# Substitutions in a nanobody against the sulfurtransferase TusA

The site on TusA, a sulfurtransferase from Gammaproteobacteria, is a largely helical surface where oily side chains lie among charged and polar ones. A binder must cover the former without stranding the latter away from water or a bonding partner.

The target sequence is: MTTHTLDARRLLCPMPVIKLQNLVKNCQSGDRIEITCTDPGTQQDIPMWCKIFKHEVSIVSENNSEWLFVIIVN

The starting nanobody, of 118 residues, is: EVQLQASGGGLVQPGGSLRLSCAASGIIFRSHSISWYRQAPGKQREVVATIFASHSKVYQDSVEGRFTISRDMAKNTVYLQMNSLKPEDTAVYFCNALSVNGGPTDYWGQGTQVTVSS

Here is the predicted structure of the unmutated complex.
Amino acid sequence: MTTHTLDARRLLCPMPVIKLQNLVKNCQSGDRIEITCTDPGTQQDIPMWCKIFKHEVSIVSENNSEWLFVIIVN
Amino acid sequence: EVQLQASGGGLVQPGGSLRLSCAASGIIFRSHSISWYRQAPGKQREVVATIFASHSKVYQDSVEGRFTISRDMAKNTVYLQMNSLKPEDTAVYFCNALSVNGGPTDYWGQGTQVTVSS
């Protein structure tokens, strides 16, 4: 199991989702992704994208207009 | 619950175009993200394009630049415009909806067949 980190700060939707989609191509099932975002739209779009692809997702921190999402790759 | 039915498939030559429609029986859609899926024989169903409730759009790499997802709020319909079609786009196409708090519905319907062949 590998942990991947993705900095999507200062990117507007859909760019954080696009970068997440591209990173997942290089992941295996069970890998962990930690993605940091600043666009509030990611609070809706990232979890929805994860539901579509059946990844587990949680928002693990929300501070200073930054959101950290943790994703477990399906 | 929401049930969505895809239509508009057909047989086209490579390089051709089709527009698929996704119609809801019942409600719509303001709070839903809508995805187009496809399934070729012997393959698993895969996501092709998504339009989020936020109106953001995301595409599978193999269709980026060729396919366009759109939503017509007046007609309560989501479309998939497919241009520059290739034989590898041959599949049954489906649409499905997700609410913010739910997964895709269990209803997939029969879908609509797209065949790209010379």

Numbering runs sequentially along each chain and follows no antibody scheme. Every structure and binding outcome here is computed, not measured.

Initially, the nanobody's CDR2 loop meets target P14, V17, Q21, D45, M48, W49 and I52. CDR1 reaches target M48, CDR3 reaches Q44, M48 and I52, and the framework meets K25, I52 and F53. Each candidate carries substitutions in the working design, the best binder so far.

## Candidate 1: A53G/S54R

Relative to the working design, A53G/S54R is predicted to bind worse. In CDR2, A53 grazes target Q44 and S54 hydrogen-bonds to target D45. Arginine could in principle pair with that aspartate, but the variant cannot be placed reliably. Its length, or the flexibility of glycine, may be responsible.

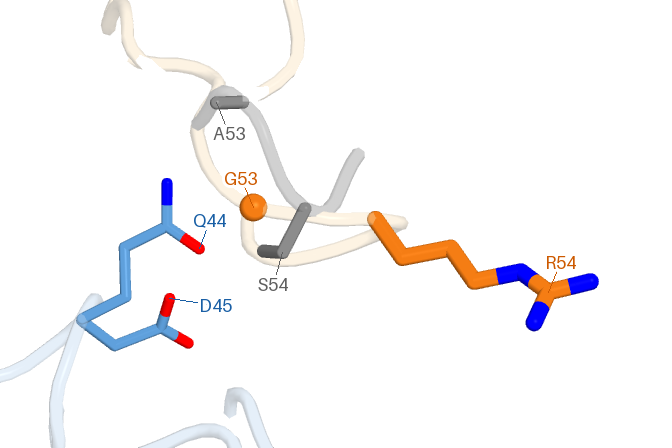
S54R and A53G near target Q44 and D45, with old side chains gray, new ones orange and target residues blue. Each close-up shows one of several predicted models, with close polar atoms joined by dashes; the text follows the consensus of the predictions, so the two can differ.

## Candidate 2: T50F/S54K/V58L

With T50F/S54K/V58L, predicted binding weakens sharply. These CDR2 substitutions enlarge the residues against target I52 and V17 and remove the hydroxyl bonded to D45. No dependable complex emerges, so crowding is only a possible explanation.

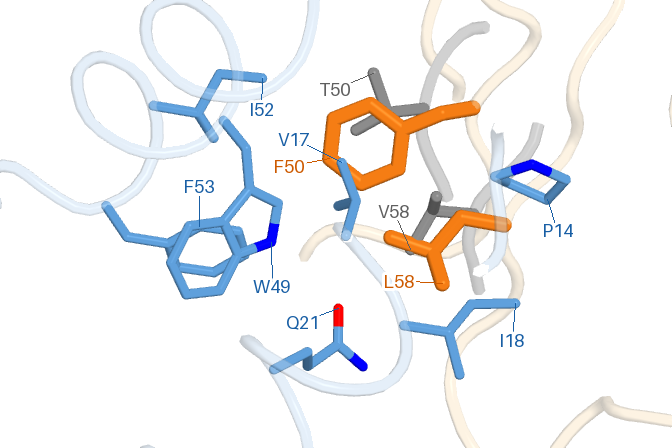
V58L and T50F beside target V17, I18, W49 and I52.

## Candidate 3: V58I/S99D

The V58I/S99D change leaves the binder's predicted affinity about the same. Isoleucine keeps valine's contact with target V17 and extends to I18. In CDR3, D99 brushes target K51 as well as M48, without forming a salt bridge, while binder V100 loses target Q44. Gains and losses may cancel, and neither substitution is kept.

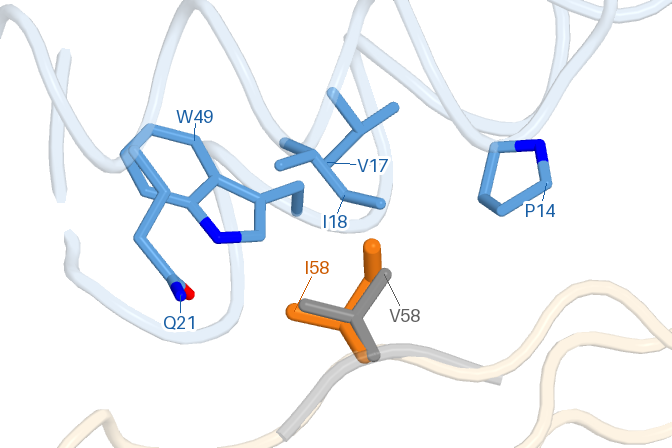
V58I beside target V17, I18 and W49.

## Candidate 4: S54N/S99W/G102Q

Compared with the working design, S54N/S99W/G102Q is expected to bind far worse. Asparagine replaces the serine bonded to target D45, and larger residues replace two in CDR3 that only skim target M48 and K51. The modelled arrangement is too uncertain to show which is at fault.

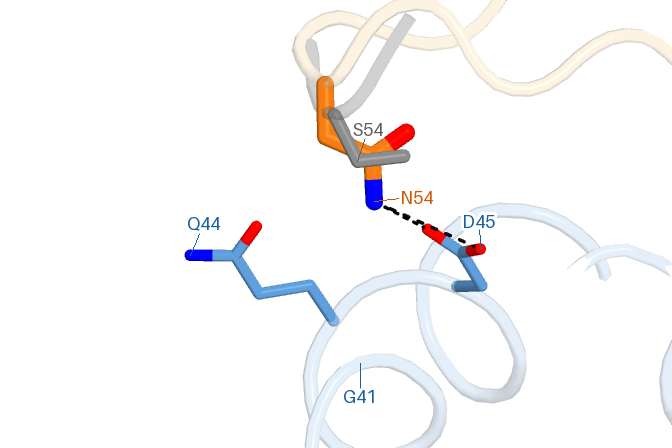
S54N near target G41, Q44 and D45.

## Candidate 5: S33L/S35G

With S33L/S35G, computed binding falls steeply. In CDR1, S33 rests against target M48 and S35 lightly meets target I52. Leucine suits methionine chemically, yet no trustworthy fit results. Space may be short, or glycine may loosen the binder's backbone.

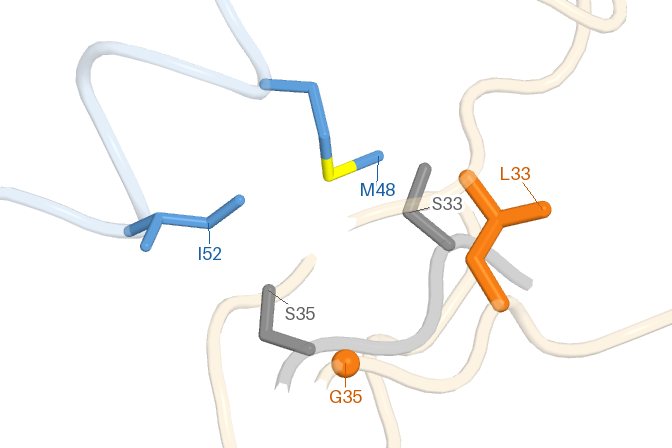
S33L and S35G beside target M48 and I52.

## Candidate 6: F52V/S56N

The F52V/S56N change greatly decreases predicted affinity. In CDR2, the F52 ring spans target D45, M48 and W49, and S56 lies against target P14. The new contacts are unresolved, but valine is unlikely to cover as much surface as phenylalanine.

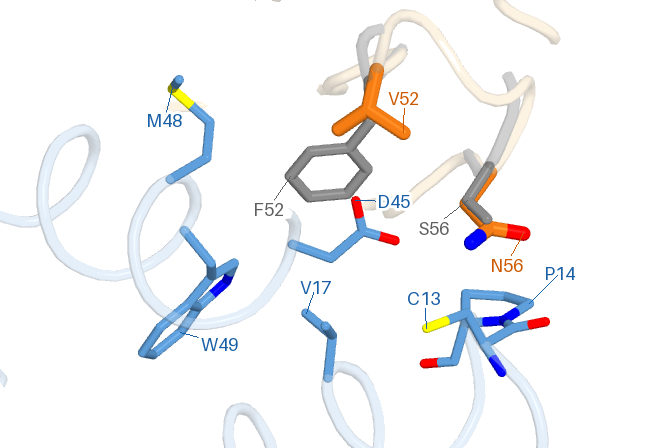
F52V and S56N, overlaid on the earlier design's pose, near target P14, D45, M48 and W49.

## Candidate 7: F52Y/V100F

Relative to the working design, F52Y/V100F is predicted to bind worse. Tyrosine keeps the ring but brings a hydroxyl toward target M48 and W49, while phenylalanine enlarges the CDR3 residue against target Q44. Burying an unpaired hydroxyl would be costly, though the uncertain model cannot confirm that this happens.

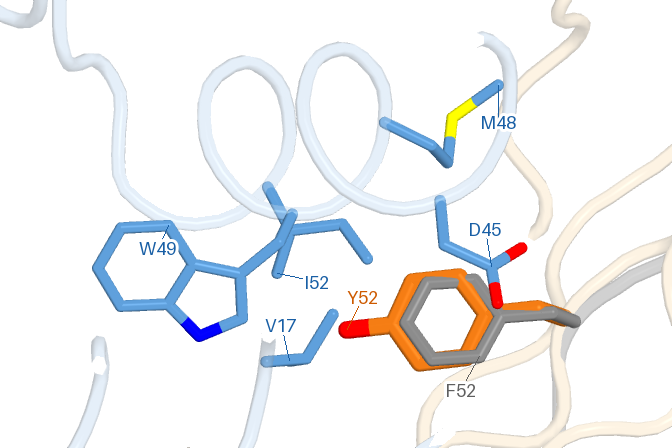
F52Y among target D45, M48 and W49.

## Candidate 8: T50L/V58Q

With T50L/V58Q, expected binding weakens greatly, and the binder finds no convincing position. Leucine adds bulk where T50 meets target I52, and glutamine puts a polar amide where V58 meets oily target V17. Both replace compact, beta-branched residues, which may suit this part of CDR2.

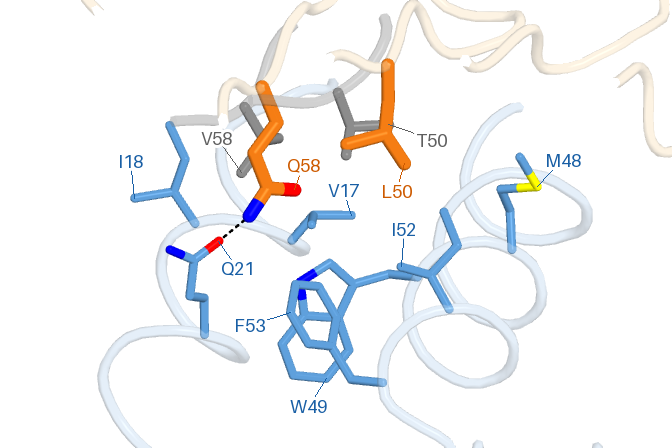
V58Q and T50L beside target V17, I18, I52 and F53.

## Candidate 9: S33Y/F52L/L98I

The S33Y/F52L/L98I change sharply lowers predicted affinity. All three original residues touch target M48, from CDR1, CDR2 and CDR3 respectively. Adding one ring, removing another and moving a branch may disrupt their fit around the methionine, but no reliable complex is available to separate the effects.

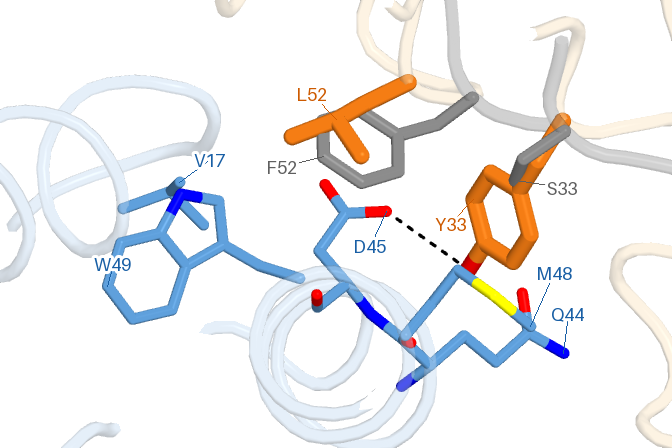
F52L and S33Y around target D45, M48 and W49.

## Candidate 10: S54I/S56Y

Against the working design, S54I/S56Y is expected to bind much worse. Isoleucine cannot reproduce serine's hydrogen bond to target D45, and tyrosine needs far more room beside target P14. Either could matter, as the binder's placement is left in doubt.

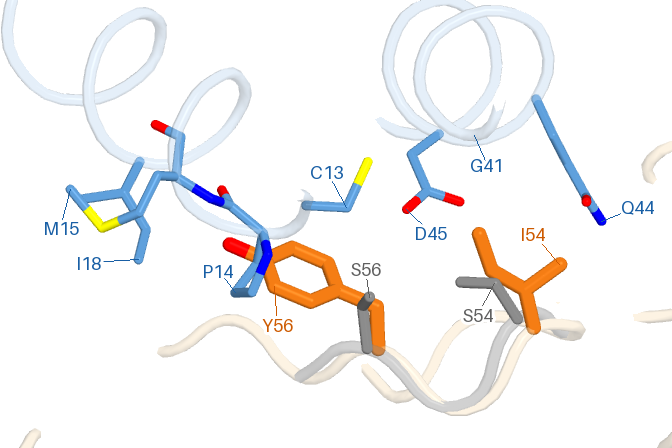
S56Y and S54I, overlaid on the earlier design's pose, near target P14, Q44 and D45.

## Candidate 11: S54T/V58I

With S54T/V58I, predicted binding improves greatly. Threonine retains the hydrogen bond to target D45 and, with its extra methyl group, also fits against Q44 and D45. I58 again reaches both target V17 and I18.

Each substitution adds one carbon while preserving the original chemistry. Since V58I brings no net gain alongside S99D, threonine may be the larger contributor, but neither is tested alone. This becomes the working design.

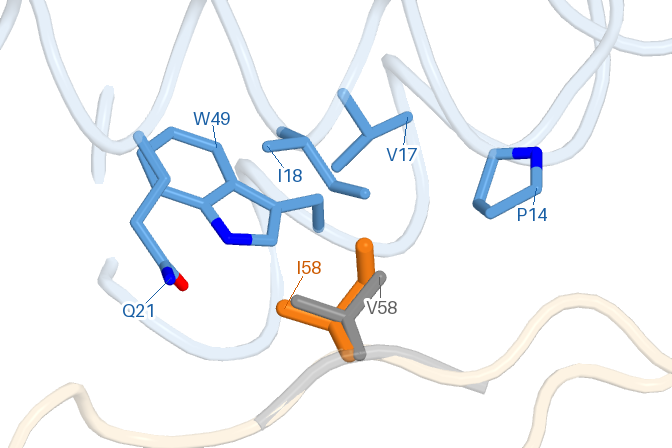
V58I against target V17 and I18.

## Candidate 12: F29L/I34V/D106E

The F29L/I34V/D106E change increases predicted affinity. Positions 29 and 34 in CDR1 and 106 in CDR3 make no persistent target contact before or after, so contacts do not explain the gain. An effect on loop shape is possible. All three join the working design.

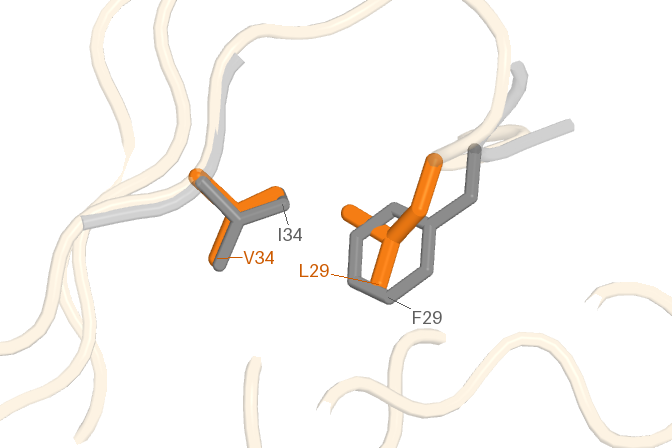
F29L and I34V, with no target residue near enough to draw.

## Candidate 13: S33W/I58M

Relative to the working design, S33W/I58M is predicted to bind far worse. Tryptophan adds a double ring beside target M48, and flexible methionine replaces the branched contact with target V17 and I18. The complex is poorly defined, as with the other bulky residues at binder position 33.

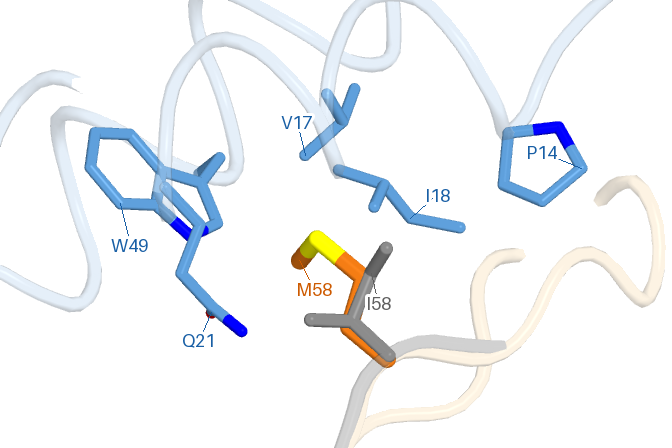
I58M, overlaid on the earlier design's pose, near target V17 and I18.

## Candidate 14: S33H/T54K

With S33H/T54K, computed binding drops steeply, and no clear arrangement is found. Histidine again enlarges the residue against target M48, while lysine removes the hydroxyl bonded to target D45. No variant with a positive charge at binder position 54 has helped, which suggests that reach and geometry matter more here than opposite charge.

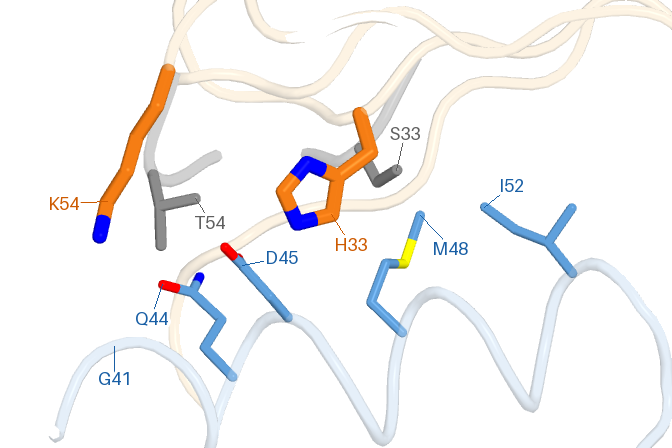
T54K and S33H near target Q44, D45 and M48.

## Candidate 15: F52L/Y59R

The F52L/Y59R change greatly reduces predicted affinity. Leucine still touches target D45 and M48 but loses W49. In CDR2, R59 keeps the hydrogen bond to target Q21, which uses the binder's backbone. Binder Q60 gains a bond to Q21, while framework V47 loses target I52. The lost hydrophobic contacts plausibly outweigh the added bond.

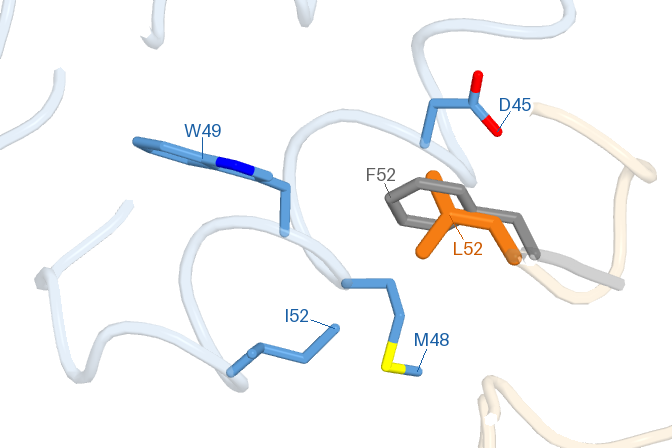
F52L beside target D45, M48 and W49.

## Candidate 16: S33A/S35D

Compared with the working design, S33A/S35D is expected to bind much worse. Alanine preserves the contact with target M48. Aspartate presses against target I52, which serine only grazes, and binder V47 loses its contact with I52. Placing a carboxylate against a hydrocarbon sheds favorable hydration, a likely source of the penalty.

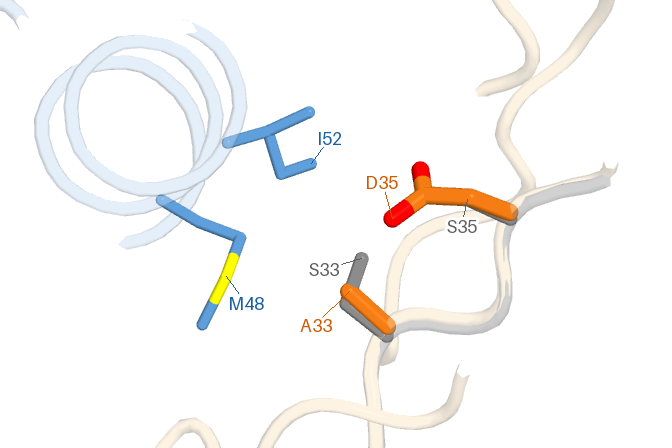
S33A and S35D beside target M48 and I52.

## Candidate 17: S33A/L98I

With S33A/L98I, predicted binding improves. A33 stays against target M48, and I98 touches target M48 and K51, as L98 does in the working design. Binder V47 again loses target I52, so that loss alone is unlikely to explain the previous result, leaving D35 as the main suspect.

No new contact accounts for the gain, although a small nonpolar residue and a differently branched one may fit the methionine better. Both substitutions are kept.

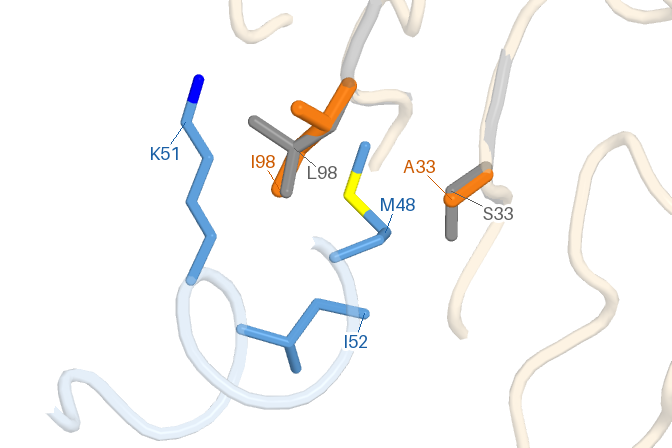
L98I and S33A around target M48, K51 and I52.

## What the predictions favor

The best design overall is candidate 17, which carries F29L/S33A/I34V/S54T/V58I/L98I/D106E. It has a confidently modelled interface and is predicted to bind far better than the starting nanobody.

Its sequence is: EVQLQASGGGLVQPGGSLRLSCAASGIILRSHAVSWYRQAPGKQREVVATIFATHSKIYQDSVEGRFTISRDMAKNTVYLQMNSLKPEDTAVYFCNAISVNGGPTEYWGQGTQVTVSS

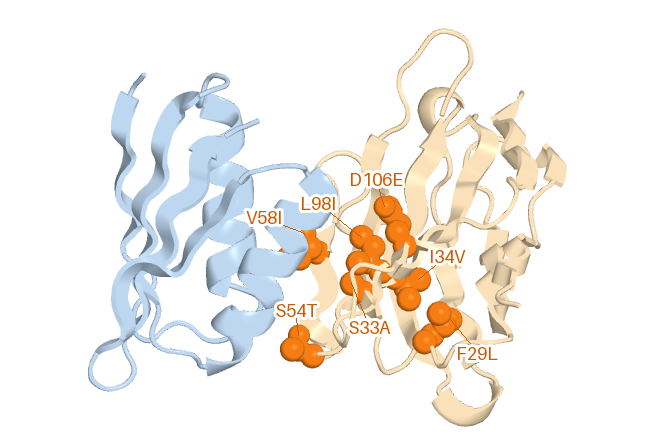
The final complex, with the target pale blue, the binder pale orange and side chains that differ from the start as orange spheres.

The predictions favor a close hydrophobic fit around target M48: a small residue such as alanine at binder position 33, phenylalanine at 52 reaching across to target W49, and a branched aliphatic residue at 98. Isoleucine at binder position 58 covers target V17 and I18, while binder V47 and V100 meet target F53 and Q44.

Target D45 appears best served by short hydroxyl side chains. In the final model, binder T54 and S56 both hydrogen-bond to it, and S56 also rests against target P14. The backbone of binder Y59 bonds to target Q21, and framework D61 forms a salt bridge with target K25.

The predictions argue against bulk at binder positions 33, 50 and 56, against replacing F52, against losing the hydroxyl at 54, and against an acid facing target I52. Because substitutions are always tested in combination, these cautions are inferences. On this site, the favored changes are small ones that refine an existing fit.